The binder, a nanobody, covers a helical stretch and the neighbouring loops of an archaeal cyclophilin TM1367-like domain-containing protein. This surface has an acidic edge, a hydrophobic middle and a lysine-bearing loop. Every structure and binding effect described here comes from computation, not measurement.

Target sequence: MGNRISFLIGNIEFEAELNDSDTANAVWLAAPFTSYTNIWGGEIYFEIPVKTRLENGRRIMTPGEIAYWPEGQALCIFFGPTPVGKGDKPVAISDVTPIGKVDGPIEILESVGDRTKVTVRIA

Starting nanobody: QVQLVESGGGLVQAGGSLRLSCTASGRTFSMYRAAWFRQAPGKEREFLATVIWEDDEEYYMDSVKGRFTISRDKGKNTVYLQMDSLKPEDTAVYYCTALLPGLYLELYWGQGTQVTVSS

Folding the sequences together gives this model.
């Protein structure tokens, strides 16, 4: 059973279960923090105050996955295809560290706005 | 270069107590947060307790609440885990962590100290 975090973005709130990576633990321990969203196709991403190295890196994701992007020092939440992908799966621009998954339905993520305040908290 | 060194592990009978210490060395007079994790053989790492360095605000997992106490000594750059009423299921390697402040937060891990609770 992994640690849980919550995201509040505008009126949209959801939780995620984190894996046992060093990166996931660093993010969880750094909460609470705030940032502002960027939208890139089927990916929401935002800068976070945590710096960590790539861990178990990959680019091909599944809808609902959350990852840390070292080059952007950002969390990424994938919910659909991205501009560099082929087919249905989300593809990150470069290698990311998977840190967890959104809990529950992910369709709400399509409604998340660009440059919207996100608050990350321990759940 | 920051290093975290745990000590105080060992063998103890069920019902007994141990106090773990974790000291930061290197250029560290200030921390943002310290925490303890453990990992039993064949299991994922488990978060136990954390303390915010400045405010001394503590948070515990339910499984250890009331039995374990996290504390810190700012002057020694040391975080402690007092473990009371130990059970065989507390047998694990215990890891200290520290989240250091700066332009950004970076989490450091100790190498771990073994705690074995015999029945």
């Amino acid at each position: 059973m992994g640690n849980r975090i919550s995201f509040l973005i505008g009126n949209i709130e959801f939780e995620a279960e984190l894996n046992d990576s060093d990166t996931a633990n660093a993010v969880w321990l750094a909460a609470p923090f705030t940032s502002y969203t960027n939208i890139w196709g089927g990916e929401i991403y935002f800068e976070i105050p945590v710096k960590t190295r790539l861990e178990n890196g990959r680019r091909i994701m599944t809808p609902g996955e959350i990852a840390y992007w070292p080059e952007g020092q950002a969390l990424c939440i994938f919910f659909g295809p991205t501009p560099v992908g082929k087919g249905d799966k989300p593809v990150a621009i470069s290698d990311v560290t998977p840190i967890g998954k959104v809990d529950g339905p992910i369709e709400i993520l399509e409604s998340v706005g660009d440059r919207t305040k996100v608050t990350v908290r321990i759940a | 270069q920051v290093q975290l060194v745990e000590s105080g592990g060992g063998l103890v009978q069920a019902g007994g107590s141990l106090r773990l210490s974790c000291t930061a060395s290197g250029r560290t007079f200030s921390m943002y947060r310290a925490a303890w994790f453990r990992q039993a053989p064949g299991k994922e790492r488990e978060f136990l307790a954390t303390v915010i360095w400045e405010d001394d605000e503590e948070y515990y997992m339910d499984s250890v609440k009331g039995r374990f106490t996290i504390s810190r000594d700012k002057g020694k750059n040391t975080v402690y885990l007092q473990m009371d009423s130990l059970k065989p299921e507390d047998t694990a390697v215990y890891y200290c962590t520290a989240l250091l402040p700066g332009l950004y937060l970076e989490l450091y891990w100790g190498q771990g100290t073994q705690v074995t609770v015999s029945s």

Residues are numbered sequentially along each chain, not by an antibody scheme. Substitutions are always in the binder, and each round is made from and compared with the running best.

## Round 1: T97Y

Binder T97, in CDR3, only grazes L29 on the target helix. What does T97Y do?

Prediction: It is expected to impair binding severely. No reliable pose emerges, perhaps because the ring has too little room. The starting design remains the running best.

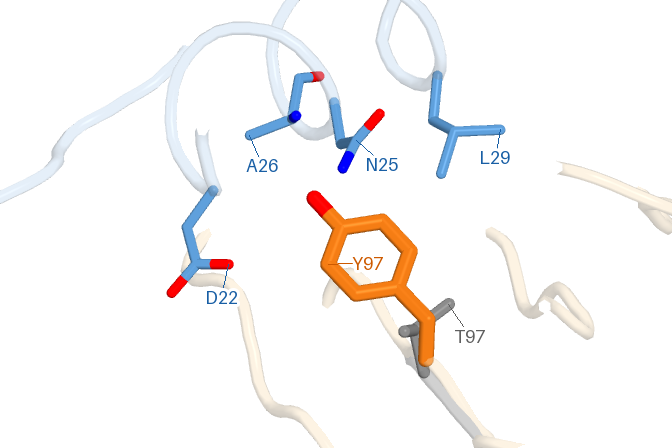
T97Y near target N25, A26 and L29, with the old side chain gray, the new one orange and target residues blue. Only one of the repeated predictions is pictured each time, with dashes for its possible hydrogen bonds; only those that persist from model to model count as bonds in the text.

## Round 2: L107S

In CDR3, L107 packs against target N25, A26 and L29. How does L107S fare?

Prediction: The computed effect is positive, and L107S joins the running best. Serine just brushes target A26, which binder L99 now packs against, while binder F37 loses target L29. A smaller residue may let CDR3 settle better on the helix.

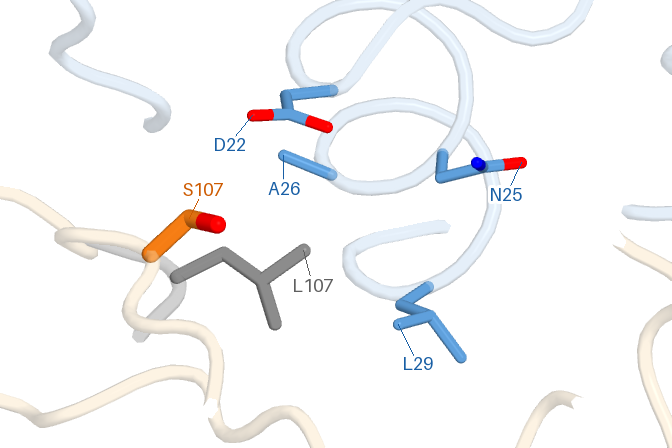
L107S beside target N25, A26 and L29.

## Round 3: E106R

CDR3 residue E106 makes slight contact with target K51. What follows from reversing its charge with E106R?

Prediction: The modelled effect is strongly negative, so E106 stays. The complex has no dependable pose. Repulsion between arginine and the target lysine is a plausible cause.

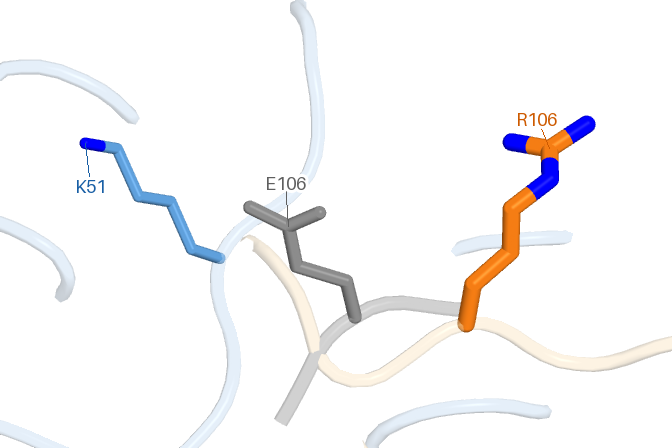
E106R near target K51.

## Round 4: L99I+Y104I+L105Y

In CDR3, L99 packs on target A26, L29 and A30, and Y104 on P49, K51 and Q73. L105 rests on target A30 and P49 and forms backbone hydrogen bonds with P49 and K51. What does L99I+Y104I+L105Y do?

Prediction: The combination is predicted to impair binding greatly and is dropped. I99 keeps only target L29, I104 loses Q73, and Y105 loses the backbone bond to K51. The grip on both helix and loop seems looser, but no single substitution can be blamed.

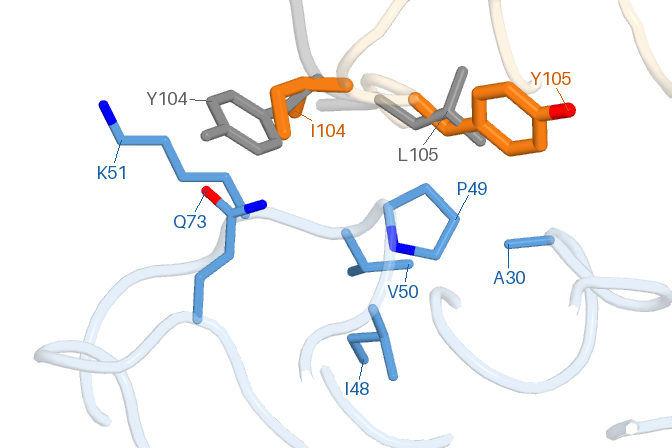
Y104I and L105Y among target A30, P49, K51 and Q73.

## Round 5: R33K

R33, in CDR1, packs on target L29 and hydrogen-bonds to its backbone. What happens with R33K?

Prediction: Modelled binding is essentially unchanged, and R33 is retained. Lysine gives up the packing but bonds to the backbone of target L29 and A31. Either long, positive side chain appears to suit the carbonyls at the helix end.

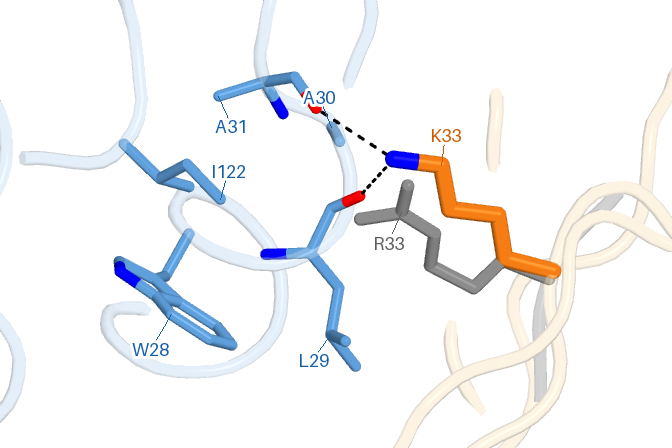
R33K beside target L29, A30 and A31.

## Round 6: S107F

Binder S107 lightly touches target A26. How does an aromatic ring fare, in S107F?

Prediction: A large negative effect is computed, and serine stays. Phenylalanine packs on target N25, A26 and L29, but binder L99 loses target A26 and binder Y104 loses P49. The ring may gain its contacts by displacing the rest of CDR3.

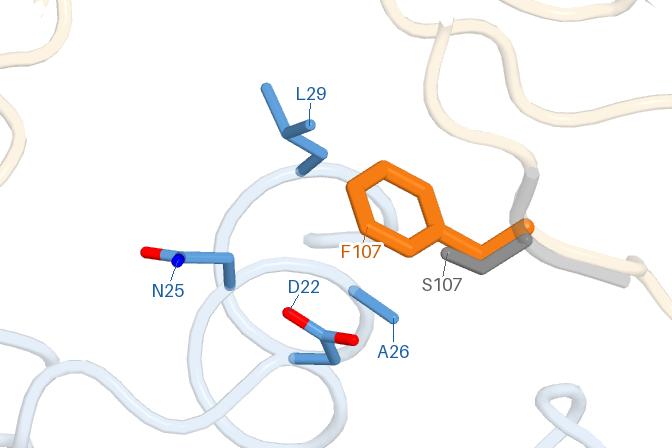
S107F beside target N25, A26 and L29.

## Round 7: S107Y

At the same serine by target A26, what does S107Y, a ring bearing a hydroxyl, do?

Prediction: It too is expected to impair binding sharply and is discarded. Tyrosine gains the same packing as phenylalanine, at the same cost to binder L99 and Y104, and binder R45 stops packing on target D20. Bulk again looks responsible.

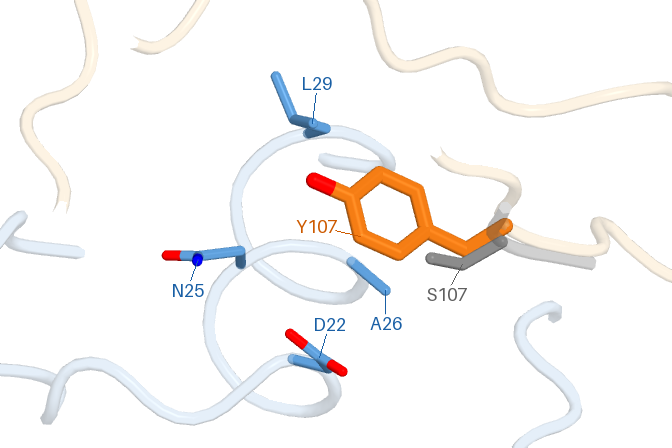
S107Y beside target N25, A26 and L29.

## Round 8: Y104G

Binder Y104 lies against target P49, K51 and Q73. What comes of removing its side chain with Y104G?

Prediction: This is predicted to improve binding and enters the running best. Glycine hardly touches those residues, but binder E106 forms a salt bridge with target K51, and binder E44 loses a close like-charge approach to target D20. The added flexibility may allow a better electrostatic fit.

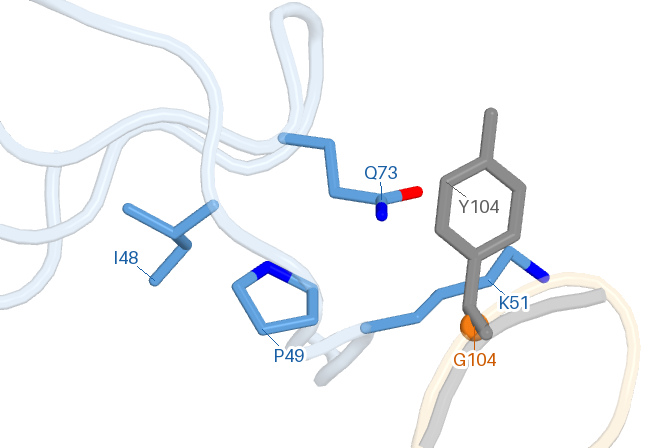
Y104G near target P49, K51 and Q73.

## Round 9: R33N

Binder R33 contacts target L29 through packing and a bond to its backbone. What about the shorter, neutral R33N?

Prediction: The computed effect is heavily negative, so arginine remains. Asparagine keeps both interactions, yet binder A35 loses target L29, and binder E44 and R45 lose some contact with target D20. The shorter reach may shift the whole nanobody, and the missing charge may also matter.

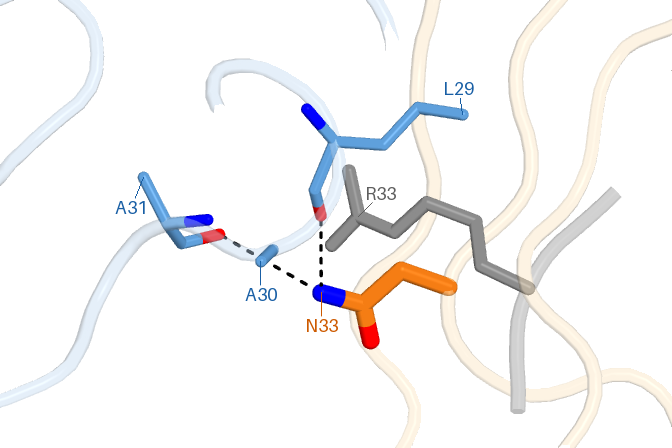
R33N beside target L29, A30 and A31.

## Round 10: R33Y

With R33 still bonded to the backbone of target L29, how does R33Y fare?

Prediction: Tyrosine is expected to impair binding badly and is not kept. No trustworthy pose is found. A rigid, neutral ring probably cannot stand in for a flexible, positive side chain here.

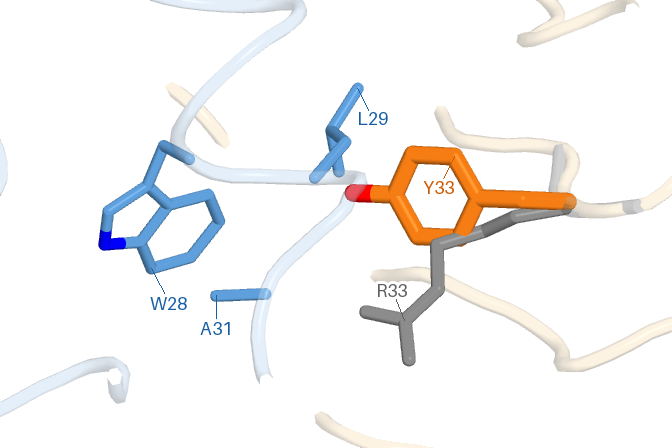
R33Y, laid onto the earlier design's pose, near target W28, L29 and A31.

## Round 11: L105I

Binder L105 packs on target P49 and pairs its backbone with P49 and K51. What does the isomer swap L105I do?

Prediction: The predicted effect is neutral, and leucine stays. Isoleucine preserves the packing and backbone bonds, which probably matter most here, although the salt bridge from binder E106 to target K51 disappears.

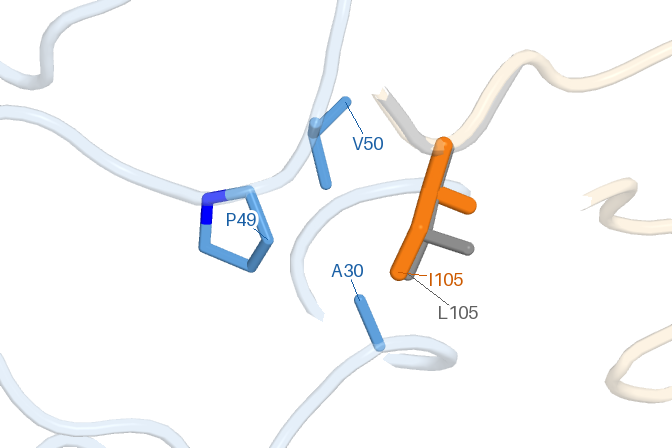
L105I beside target A30, P49 and V50.

## Round 12: L103F

CDR3 residue L103 skims target K51 and Q73. What changes with L103F?

Prediction: Computed binding holds about level, leaving the running best as it is. Phenylalanine makes equally faint contact, suggesting a peripheral position.

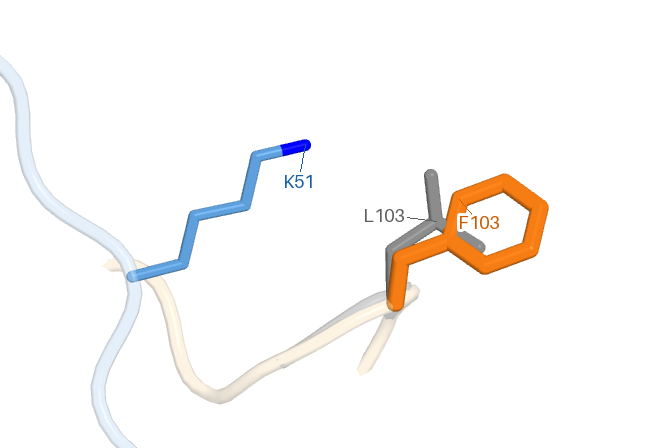
L103F near target K51.

## Round 13: S107N

Binder S107 now brushes target D22, A26 and T52. What does the slightly larger, still polar S107N do?

Prediction: It is predicted to impair binding substantially and is set aside. Asparagine packs on target A26, and the contacts show no clear cause for the drop. Every larger residue tried here trails serine, which points to limited space.

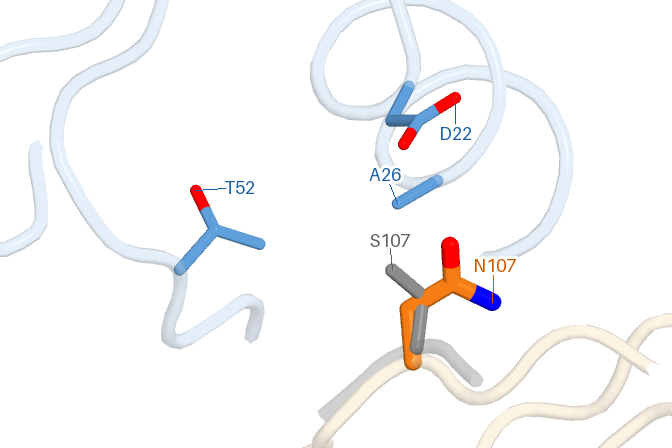
S107N among target D22, A26 and T52.

## Round 14: S30G+T50L+L100V

Binder S30 (CDR1) and L100 (CDR3) have no lasting target contact, while T50 (CDR2) grazes target L29. What results from S30G+T50L+L100V?

Prediction: The modelled effect is positive, and the set is carried forward. The new residues remain as marginal as the old. Binder R33 trades packing on target L29 for a bond to the A31 backbone, while binder Y59 loses target W28 and the E106 salt bridge lapses. The benefit may be indirect, through loop shape, and cannot be assigned to one substitution.

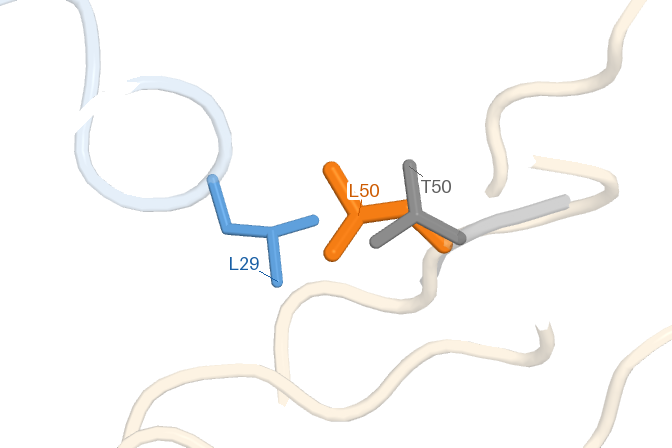
T50L near target L29.

## Round 15: L50I+G104A+L105S

Binder L50 just reaches target L29, G104 skims P49, K51 and Q73, and L105 holds P49 and K51. How does L50I+G104A+L105S fare?

Prediction: A steep negative effect is computed, and none is kept. The pose becomes too uncertain to read. Lost hydrophobic packing at binder position 105 or reduced flexibility at 104 could contribute, but the substitutions are not tested separately.

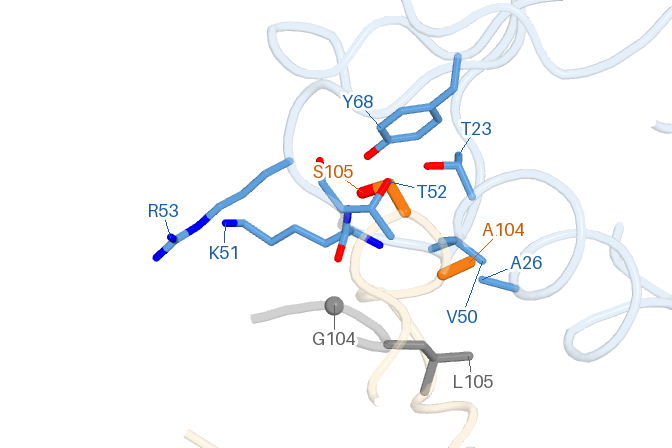
G104A and L105S, laid onto the earlier design's pose, near target V50, K51 and T52.

## Round 16: T97M

Binder T97 still barely meets target L29. What does the long, flexible T97M do?

Prediction: It is expected to impair binding, so threonine stays. Methionine packs on target A26 and L29, and binder L50 also packs on L29. As with tyrosine, crowding may outweigh any extra contact.

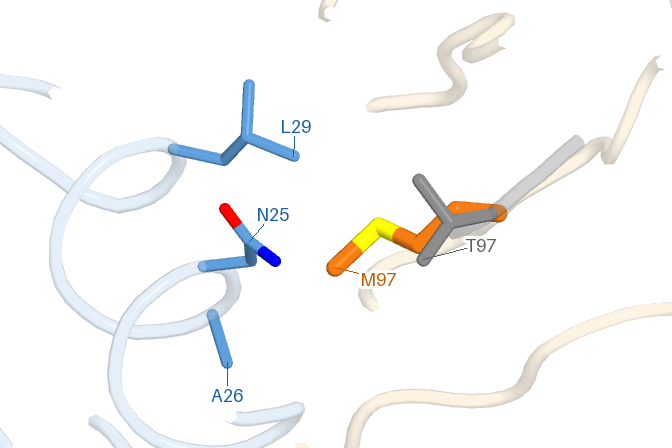
T97M beside target N25, A26 and L29.

## The final design

The overall best comes from round 14 and carries S30G+T50L+L100V+Y104G+L107S. It is predicted to bind far better than the start, with a confidently modelled interface.

Final sequence: QVQLVESGGGLVQAGGSLRLSCTASGRTFGMYRAAWFRQAPGKEREFLALVIWEDDEEYYMDSVKGRFTISRDKGKNTVYLQMDSLKPEDTAVYYCTALVPGLGLESYWGQGTQVTVSS

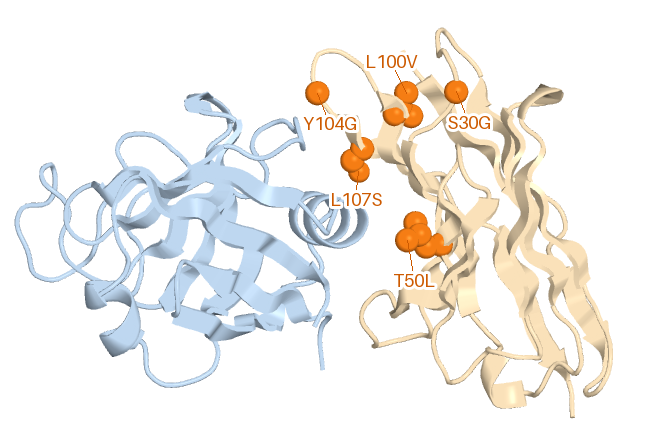
The final complex, with the target pale blue, the binder pale orange and side chains that differ from the start as orange spheres.

## What this target wants

The predictions favor hydrophobic cover for the target helix: binder A35, F37, F47 and L99 surround target L29, and W109 rests on D22 and N25. Binder R45 forms salt bridges with target D20 and D22. Of these binder positions, only 99 is varied, and never alone.

At binder position 33, they favor arginine or lysine reaching the backbone at the end of the target helix. At 105, leucine or isoleucine packs on target P49 while its backbone pairs with P49 and K51. Small residues do best at binder positions 97 (threonine), 104 (glycine) and 107 (serine), while 103 tolerates leucine or phenylalanine.

The predictions argue against enlarging binder positions 97 or 107, asparagine or tyrosine at 33, and arginine at 106 beside target K51. On this surface, extra packing by one side chain often accompanies a poorer predicted fit overall.